The target is a WXG100 family type VII secretion target from Eubacteriales.

Target sequence: MAQTVKIDTARLERDCSQFESGIRELEKCLQEMKESVEELHQSWEGPSHDTFVSNFNQSFEQMVQAGQSLTVYLESLRQSQRDYTGCEEQVRNLIQKL

Starting antibody Fv, with heavy (HC) and light (LC) chains each numbered sequentially: VH: EVQLVESGGGLVQPGGSLRLSCAASGYSITDSQMHWVRQAPGKGLEWIGGIEPGLDAIIFSPKFKGRFTISADTSKNTAYLQMNSLRAEDTAVYYCARIGVKGDLDYWGQGTLVTVSS VL: DIQMTQSPSSLSASVGDRVTITCRASSSVSSLYVHWYQQKPGKAPKLLIYSGDSLKSGVPSRFSGSRSGTDFTLTISSLQPEDFATYYCQQAYSRYTFGQGTKVEIK

Here is the predicted structure of the unmutated complex.
Amino acid sequence: MAQTVKIDTARLERDCSQFESGIRELEKCLQEMKESVEELHQSWEGPSHDTFVSNFNQSFEQMVQAGQSLTVYLESLRQSQRDYTGCEEQVRNLIQKL
Amino acid sequence: EVQLVESGGGLVQPGGSLRLSCAASGYSITDSQMHWVRQAPGKGLEWIGGIEPGLDAIIFSPKFKGRFTISADTSKNTAYLQMNSLRAEDTAVYYCARIGVKGDLDYWGQGTLVTVSS
Amino acid sequence: DIQMTQSPSSLSASVGDRVTITCRASSSVSSLYVHWYQQKPGKAPKLLIYSGDSLKSGVPSRFSGSRSGTDFTLTISSLQPEDFATYYCQQAYSRYTFGQGTKVEIK
């Protein structure tokens, strides 16, 4: 059996699309959590509340930044897949000319 | 505190190549993304691509993929834009910019001019 | 890709005028990822408003951002001499796309 590394580009694209949907759902959940914390702020006052809100906001921003990094990483994977597919087609076309 | 300094622009003939540098200070480029944006004379802003060195992740606008490449040297805290097969329409000021938390470009360099002319 | 269509392309205004610039996305985008930049001639752009309506530190309160349905709006409530510049919107929801810019000129 010839040992070749084969990339299933169709499966990779489906997996990338599923990841993107997951990132968008994470962003939606983060926004809903932020809204809930702001509603709690309106009904709860004091130094302990202020500390909680401050810590949540820091964590929220870190999670949004992580989502942005994952989005860029996912797009980087998609662009690499398209490059590989294009190169493979060019090699095949050259071989067929022989 | 945060500063970005582009360099490497200049006059180049059509078909030539040029490498731009973006030296960062006041933060580590491994902690963020660095993006390239250009502006042709009298025209608007055009996003080229970006890099997140900590993830080895590089993305491009479809328009520029193939002729331009982006890299970083984390030991020098510097990102690079390699431009090949330059054409007259590539004449522009080239900016680097740091990404903020929401994808906002919160710090920009001063820009470096690339002129592609005979 | 998501296109950002700015209107108007240019406008002339006097000091003290209220100025409104609109940016429409070709697809739905969260305002969390829509940003506004100011650029003066010969200078780099600078971030003015992020996430639709949040002012960057040091930006005067005469600047504001809002969203109405699918349109994003930048407003300058009382134009000052230093506000004559070109303004760009930008989406960062799916890759990066700038509007074509709106030049605000002195009348």
């Amino acid at each position: 059996m010839a040992q070749t590394v084969k990339i299933d580009t169709a499966r990779l694209e489906r997996d990338c699309s599923q990841f993107e949907s997951g990132i968008r759902e994470l962003e939606k959940c983060l926004q809903e959590m932020k809204e809930s914390v702001e509603e709690l702020h309106q009904s709860w006052e004091g130094p302990s509340h202020d500390t909680f809100v401050s810590n949540f906001n820091q964590s929220f921003e870190q999670m949004v930044q992580a989502g942005q990094s994952l989005t860029v990483y996912l797009e980087s994977l998609r662009q690499s897949q398209r490059d590989y597919t294009g190169c493979e087609e060019q090699v095949r076309n050259l071989i067929q000319k022989l | 505190e945060v500063q970005l300094v582009e360099s490497g622009g200049g006059l180049v003939q059509p078909g030539g190549s040029l490498r731009l540098s973006c030296a960062a200070s006041g933060y580590s480029i491994t902690d963020s993304q660095m993006h390239w944006v250009r502006q042709a004379p009298g025209k608007g802003l055009e996003w080229i691509g970006g890099i997140e060195p900590g993830l080895d992740a590089i993305i491009f606008s479809p328009k520029f993929k193939g002729r331009f490449t982006i890299s970083a040297d984390t030991s020098k805290n510097t990102a690079y834009l390699q431009m090949n097969s330059l054409r007259a329409e590539d004449t522009a000021v080239y900016y680097c910019a740091r990404i903020g938390v929401k994808g906002d470009l919160d710090y920009w360099g001063q820009g470096t001019l690339v002129t592609v002319s005979s | 890709d998501i296109q950002m269509t700015q209107s108007p392309s240019s406008l002339s205004a006097s000091v003290g005028d209220r100025v409104t610039i609109t940016c429409r996305a070709s697809s739905s985008v969260s305002s969390l990822y829509v940003h506004w930049y100011q650029q003066k001639p010969g200078k780099a752009p600078k971030l003015l408003i992020y996430s639709g309506d949040s002012l960057k530190s040091g930006v005067p309160s005469r600047f504001s951002g809002s969203r109405s349905g699918t349109d994003f709006t930048l407003t300058i409530s009382s134009l000052q001499p230093e506000d004559f510049a070109t303004y760009y919107c930008q989406q960062a929801y799916s890759r990066y796309t700038f509007g074509q810019g709106t030049k605000v000129e002195i009348k």

All structures and binding effects here are model predictions, not experimental findings.

Per the model, HC p.Val101Pro + LC p.Ser31Thr moves binding upward from the starting design. In CDR-H3, HC Val101 packs against target Glu61, Val64 and Gln65, while proline keeps only Gln65. LC position 31 makes no steady contact either way, but LC Tyr96 gains a hydrogen bond to target Gln68. Proline may help by stiffening the loop, though neither mutation is isolated. The variant becomes the reference, the best design so far, on which the next step builds.

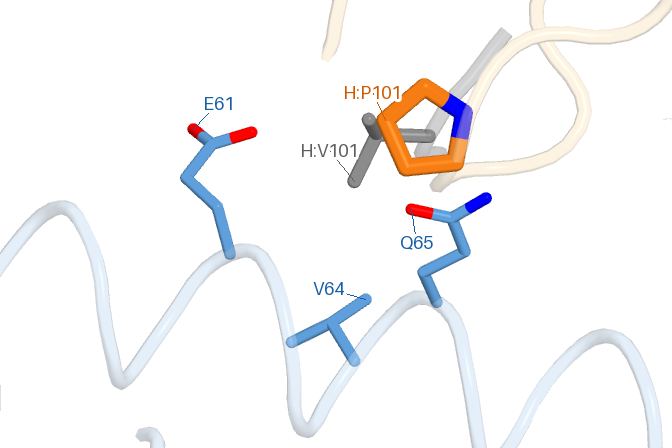
HC p.Val101Pro, old side chain gray and new orange, with target Glu61, Val64 and Gln65 in blue. Here and below, any dashes link polar atoms that lie close in one sampled model; the description keeps to bonds found in a majority of the models.

The HC p.Glu52His + HC p.Pro53Ile variant is predicted to bind better than the reference. In CDR-H2, histidine retains glutamate's hydrogen bond and packing with target Ser69, while HC position 53 still has no steady contact. HC Gln33 trades packing on target Val72 for a hydrogen bond to Gln68. Shedding a negative charge may suit this acidic target. Both mutations carry forward.

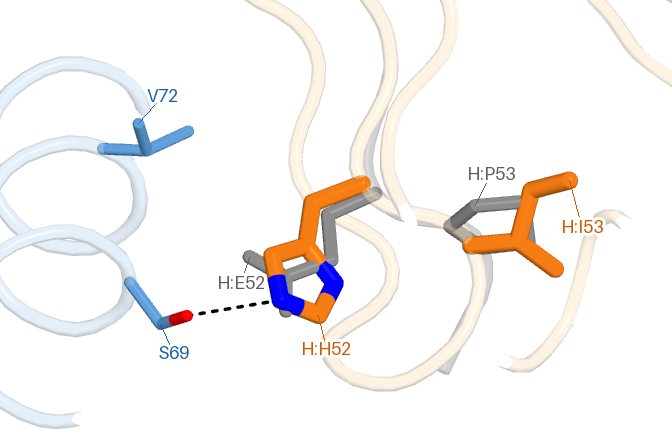
HC p.Glu52His + HC p.Pro53Ile with target Ser69 and Val72.

With HC p.His52Met + LC p.Tyr33Phe, the Fv is expected to associate far less readily than the reference. The model cannot place it confidently. The mutations remove the groups that hydrogen-bond to target Ser69 and Glu27, respectively, and either loss could matter. The reference stands.

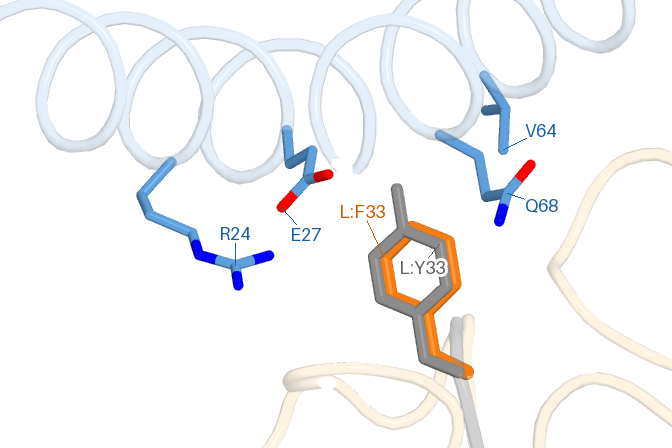
LC p.Tyr33Phe with target Arg24, Glu27, Val64 and Gln68.

After HC p.Pro101Leu, modelled binding falls below the reference. Leucine packs against target Gln65 just as proline does, so contacts do not explain the drop; loop shape might. Proline stays.

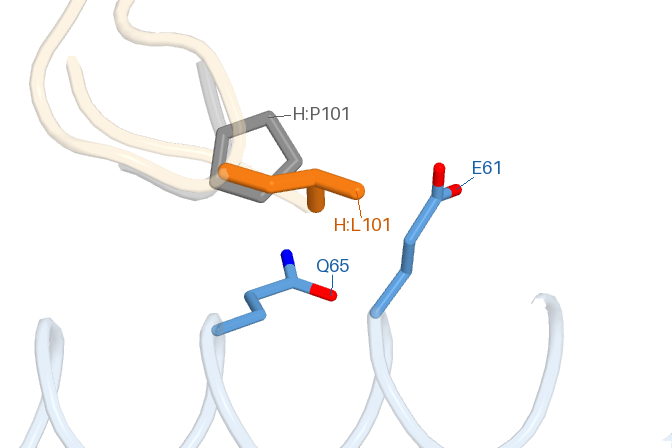
HC p.Pro101Leu with target Glu61 and Gln65.

For LC p.Ser94Arg, predicted binding is judged worse. The CDR-L3 serine only grazes target Arg24. Arginine forms a salt bridge with target Glu20 but sits near positively charged Arg78, and LC Tyr93 loses its backbone hydrogen bond to Arg24. These costs apparently outweigh the new contacts, and serine is retained.

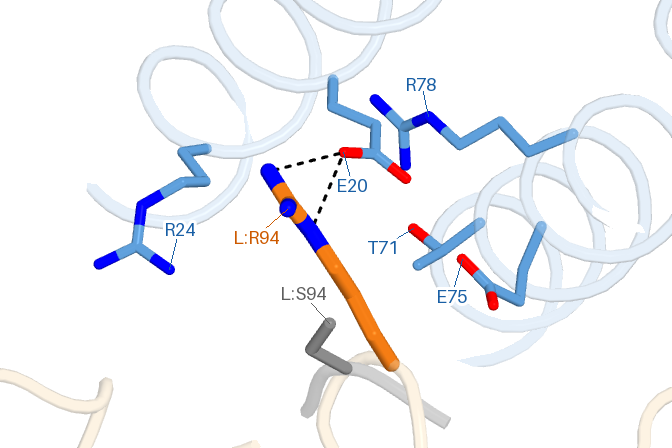
LC p.Ser94Arg with target Glu20, Arg24 and Arg78.

The LC p.Tyr33Leu + LC p.Ser94Thr variant is expected to associate less readily. In CDR-L1, tyrosine hydrogen-bonds to target Glu27 and packs against Glu27 and Gln68, whereas the shorter, nonpolar leucine merely brushes Glu27 and Val64. Threonine grazes target Arg24 as serine does, making the missing tyrosine the likelier cause. Neither is kept.

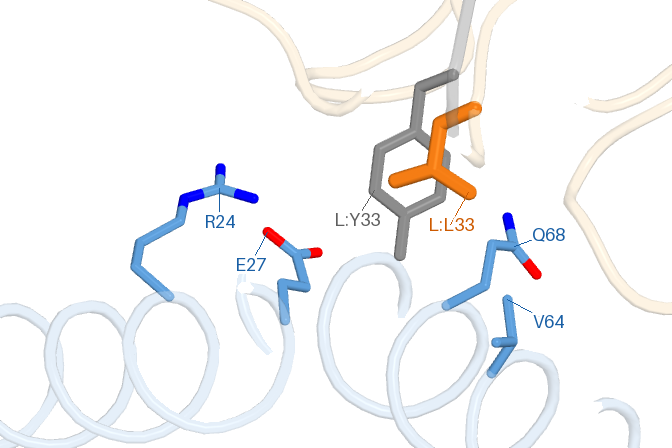
LC p.Tyr33Leu with target Glu27, Val64 and Gln68.

The model puts binding far lower after HC p.Gly100Thr + LC p.Leu32Ile. No reliable complex emerges. In the reference, HC Gly100 lies at the edge of target Gln68 and LC Leu32 packs against target Gln31 and Val64. Branching close to the backbone might crowd either site. Both are dropped.

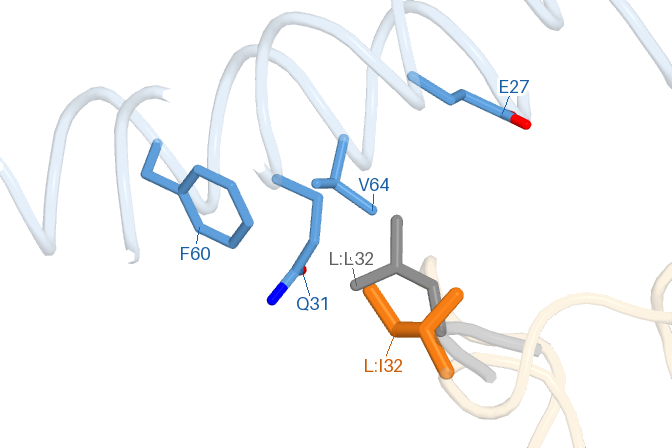
LC p.Leu32Ile with target Glu27, Gln31, Phe60 and Val64.

Compared with the reference, HC p.Ile58His + LC p.Arg95Glu gives worse computed binding. The hydrogen bond from HC position 58 to target Ser76 uses the backbone and survives. LC Arg95, however, forms a salt bridge with target Glu75, and glutamate puts a like charge there instead, probably the main cost. The pair is discarded.

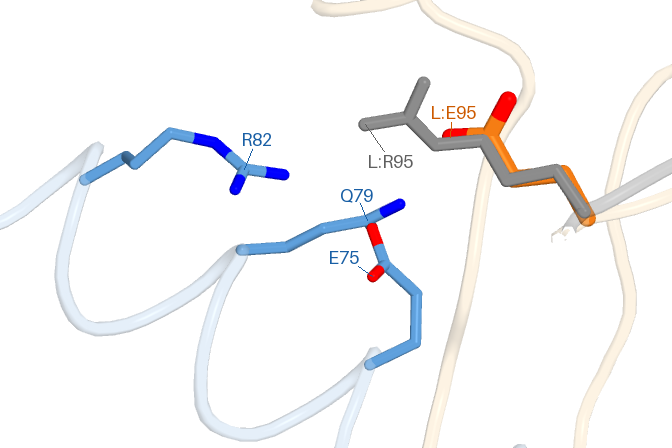
LC p.Arg95Glu with target Glu75, Gln79 and Arg82.

With HC p.Lys102Tyr, the Fv is predicted to associate more readily. The CDR-H3 lysine forms a salt bridge with target Glu61 and packs against Val64. Tyrosine packs against both, and LC Tyr33 also picks up target Val64. A broad ring seems to serve this partly hydrophobic patch better than an ion pair. This is the new reference.

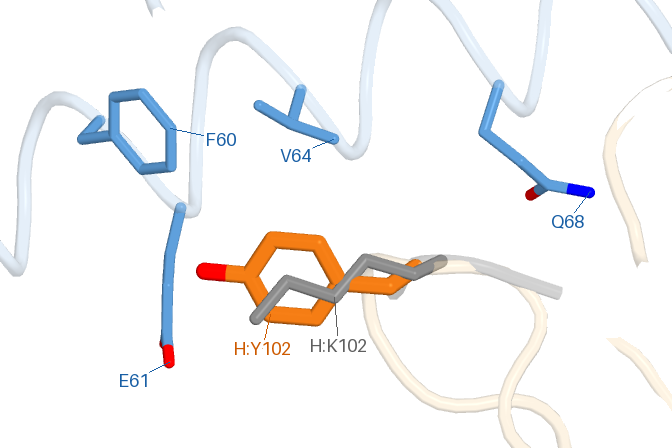
HC p.Lys102Tyr with target Phe60, Glu61, Val64 and Gln68.

Following HC p.Ile59Trp + LC p.Tyr50Gly, modelled binding drops sharply. The binding mode becomes uncertain. HC Ile59 rests on target Val72, Glu75 and Ser76, where tryptophan may not fit. Framework LC Tyr50 has no steady target contact but could support nearby loops. Neither is adopted.

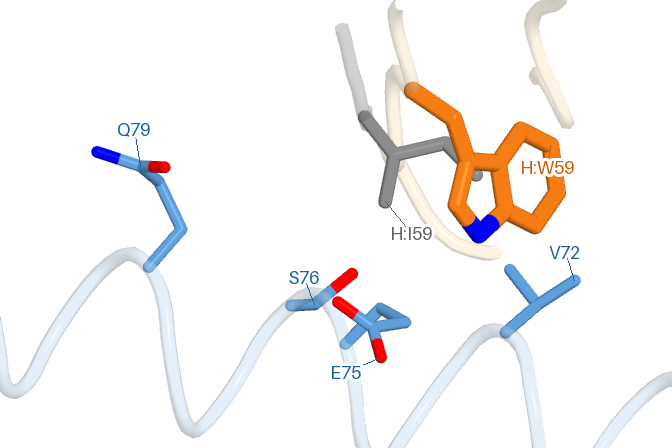
HC p.Ile59Trp with target Val72, Glu75, Ser76 and Gln79.

The model judges binding worse for HC p.Gly103Trp + LC p.Tyr96His. Glycine scarcely reaches target Gln68, while tryptophan packs against Gln68, Thr71 and Val72. Yet histidine loses the LC Tyr96 hydrogen bond to target Gln68, and LC Tyr33 stops packing against Val64 and Gln68. The added bulk may displace more useful contacts. The reference is unchanged.

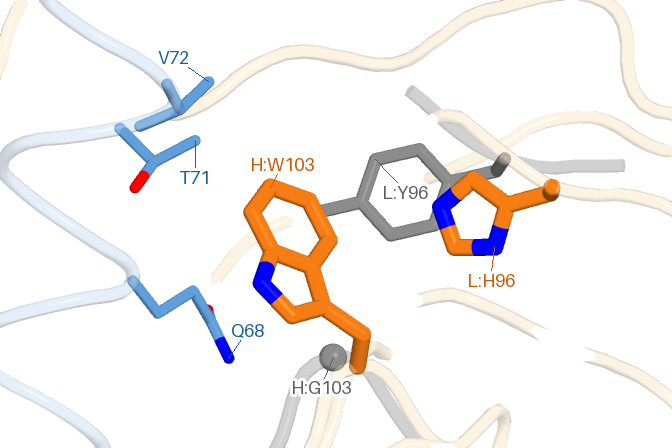
HC p.Gly103Trp + LC p.Tyr96His with target Gln68, Thr71 and Val72.

The HC p.Ala57Thr + LC p.Leu32Asn variant is expected to associate far less readily. Its placement on the target is unresolved. HC Ala57 normally sits against target Tyr73, perhaps with little spare room. LC Leu32 covers target Glu27, Gln31, Phe60 and Val64, a partly nonpolar surface that asparagine would probably suit poorly. Both are set aside.

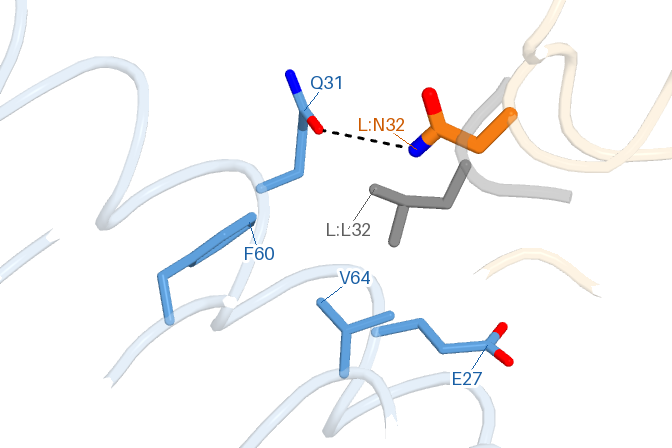
LC p.Leu32Asn with target Glu27, Gln31, Phe60 and Val64.

Per the model, HC p.Leu55Ala + LC p.Arg95Gly moves binding downward. Leucine packs against target Ser69 and Tyr73, but alanine only skims Tyr73. Glycine gives up the salt bridge to target Glu75, and HC Gln33 loses its bond to Gln68. Either truncation could be responsible, and neither is kept.

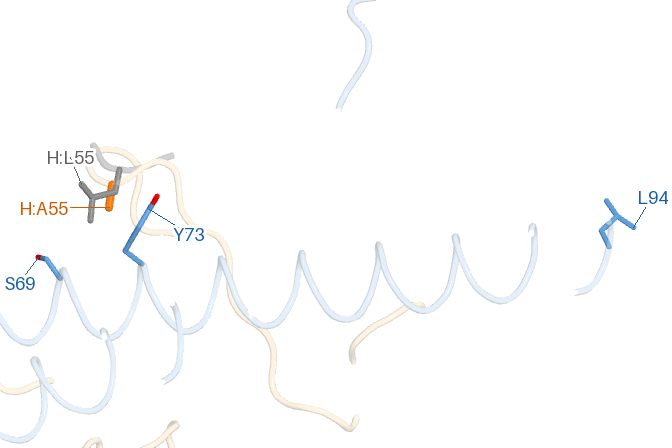
HC p.Leu55Ala with target Ser69 and Tyr73.

For HC p.Pro101Val + LC p.Thr31Ser, which restores both starting residues, predicted binding is worse. Valine adds target Val64 to proline's contacts with Glu61 and Gln65, but the HC Gln33 hydrogen bond to target Gln68 disappears. LC position 31 still lacks steady contact. The result agrees with the first step, and the reference holds.

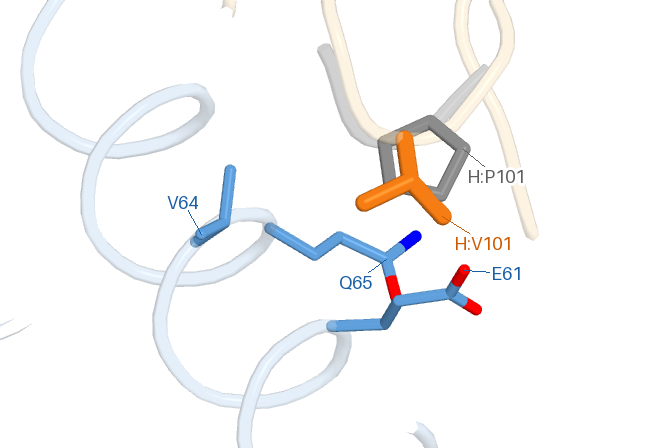
HC p.Pro101Val with target Glu61, Val64 and Gln65.

With HC p.Gly103Tyr + LC p.Tyr33Phe, predicted association is much weaker. The new tyrosine packs against target Gln68 and hydrogen-bonds to its backbone, but LC Tyr96 loses its own bond to that residue. Phenylalanine lacks the hydroxyl that binds target Glu27 and no longer packs against Gln68. Crowding, the missing hydroxyl or both may be to blame. Neither carries forward.

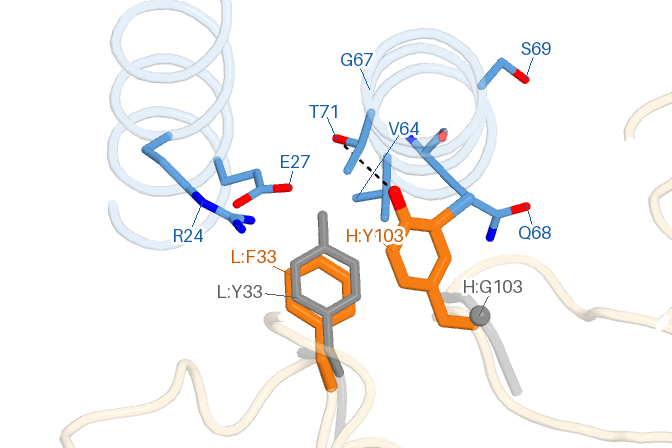
LC p.Tyr33Phe + HC p.Gly103Tyr with target Glu27, Val64 and Gln68.

Modelled binding falls steeply after HC p.Asp31Ser + HC p.Ala57Met. The model settles on no dependable arrangement. HC Asp31 only grazes target Gln65, so suspicion falls on methionine where HC Ala57 meets target Tyr73. Like the threonine tried there, it may be too large, though neither is tested alone. The pair is dropped.

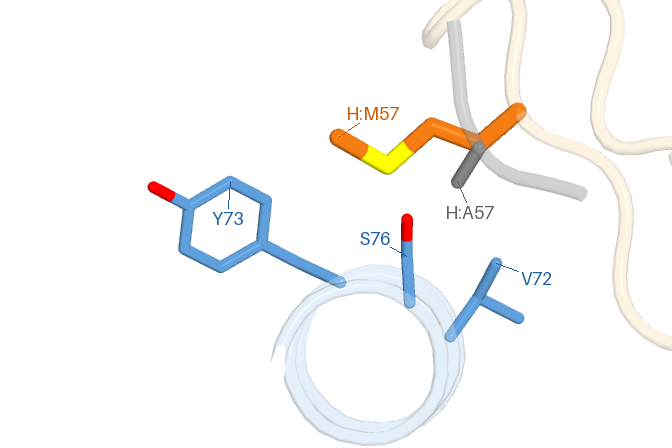
HC p.Ala57Met with target Val72, Tyr73 and Ser76.

Tried on the current reference, HC p.Pro101Leu is predicted to bind far worse. Leucine keeps proline's packing against target Glu61 and Gln65 and adds Val64. However, HC Gln33 loses its bond to target Gln68, HC Tyr102 leaves target Glu61, and LC Leu32 leaves target Phe60. Proline, which stays, seems to help position its neighbors.

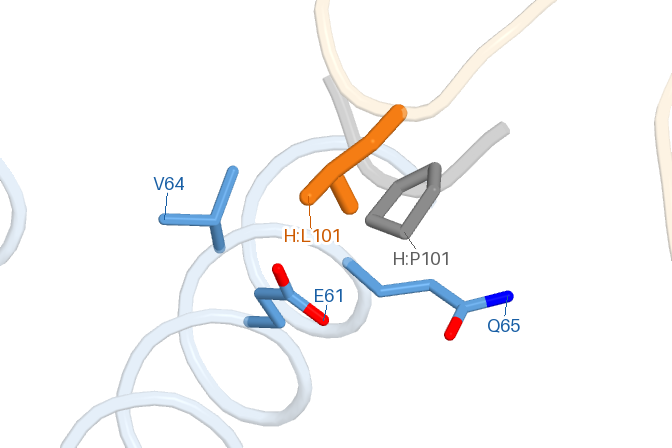
HC p.Pro101Leu with target Glu61, Val64 and Gln65.

The HC p.Pro101Gln + LC p.Tyr93Lys variant is expected to associate less readily. Glutamine keeps target Gln65 but loses Glu61. LC Tyr93 packs against target Arg24 and makes a backbone hydrogen bond to it, whereas lysine only brushes Arg24 and Thr71. The loss of either ring could explain the decline, and neither mutation is kept.

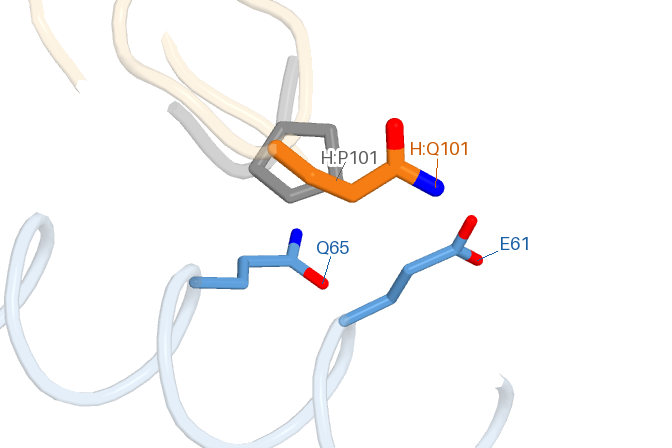
HC p.Pro101Gln with target Glu61 and Gln65.

The best design overall carries HC p.Glu52His + HC p.Pro53Ile + HC p.Val101Pro + HC p.Lys102Tyr + LC p.Ser31Thr. It is predicted to bind far better than the start, with moderate confidence in the interface.

Final sequence: VH: EVQLVESGGGLVQPGGSLRLSCAASGYSITDSQMHWVRQAPGKGLEWIGGIHIGLDAIIFSPKFKGRFTISADTSKNTAYLQMNSLRAEDTAVYYCARIGPYGDLDYWGQGTLVTVSS VL: DIQMTQSPSSLSASVGDRVTITCRASSSVSTLYVHWYQQKPGKAPKLLIYSGDSLKSGVPSRFSGSRSGTDFTLTISSLQPEDFATYYCQQAYSRYTFGQGTKVEIK

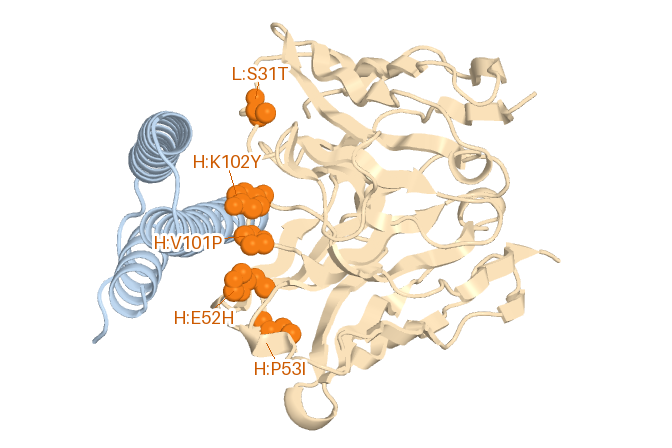
The final complex, target pale blue and binder pale orange, with side chains that differ from the start as orange spheres.

On this helical surface, the predictions favor proline at HC position 101, against target Glu61 and Gln65, and an aromatic ring at HC position 102, over target Glu61 and Val64. These preferences have support from single mutations. Most others are inferred from pairs and are less certain.

The favored interface has nonpolar packing from LC Leu32 on target Phe60 and Val64, HC Leu55 and a small HC Ala57 on target Tyr73, and HC Ile59 on target Val72. Hydrogen-bonding side chains are preferred alongside: LC Tyr33 for target Glu27, HC His52 for target Ser69, and HC Gln33 and LC Tyr96 for target Gln68. LC Arg95 supplies a positive charge for target Glu75, while LC Tyr93 covers target Arg24.

The predictions argue against enlarging HC positions 57, 59, 100 and 103, replacing LC Tyr33 with a purely nonpolar residue, or placing like charges beside target Glu75 or Arg78. Extra contacts tend not to pay when they cost existing hydrogen bonds.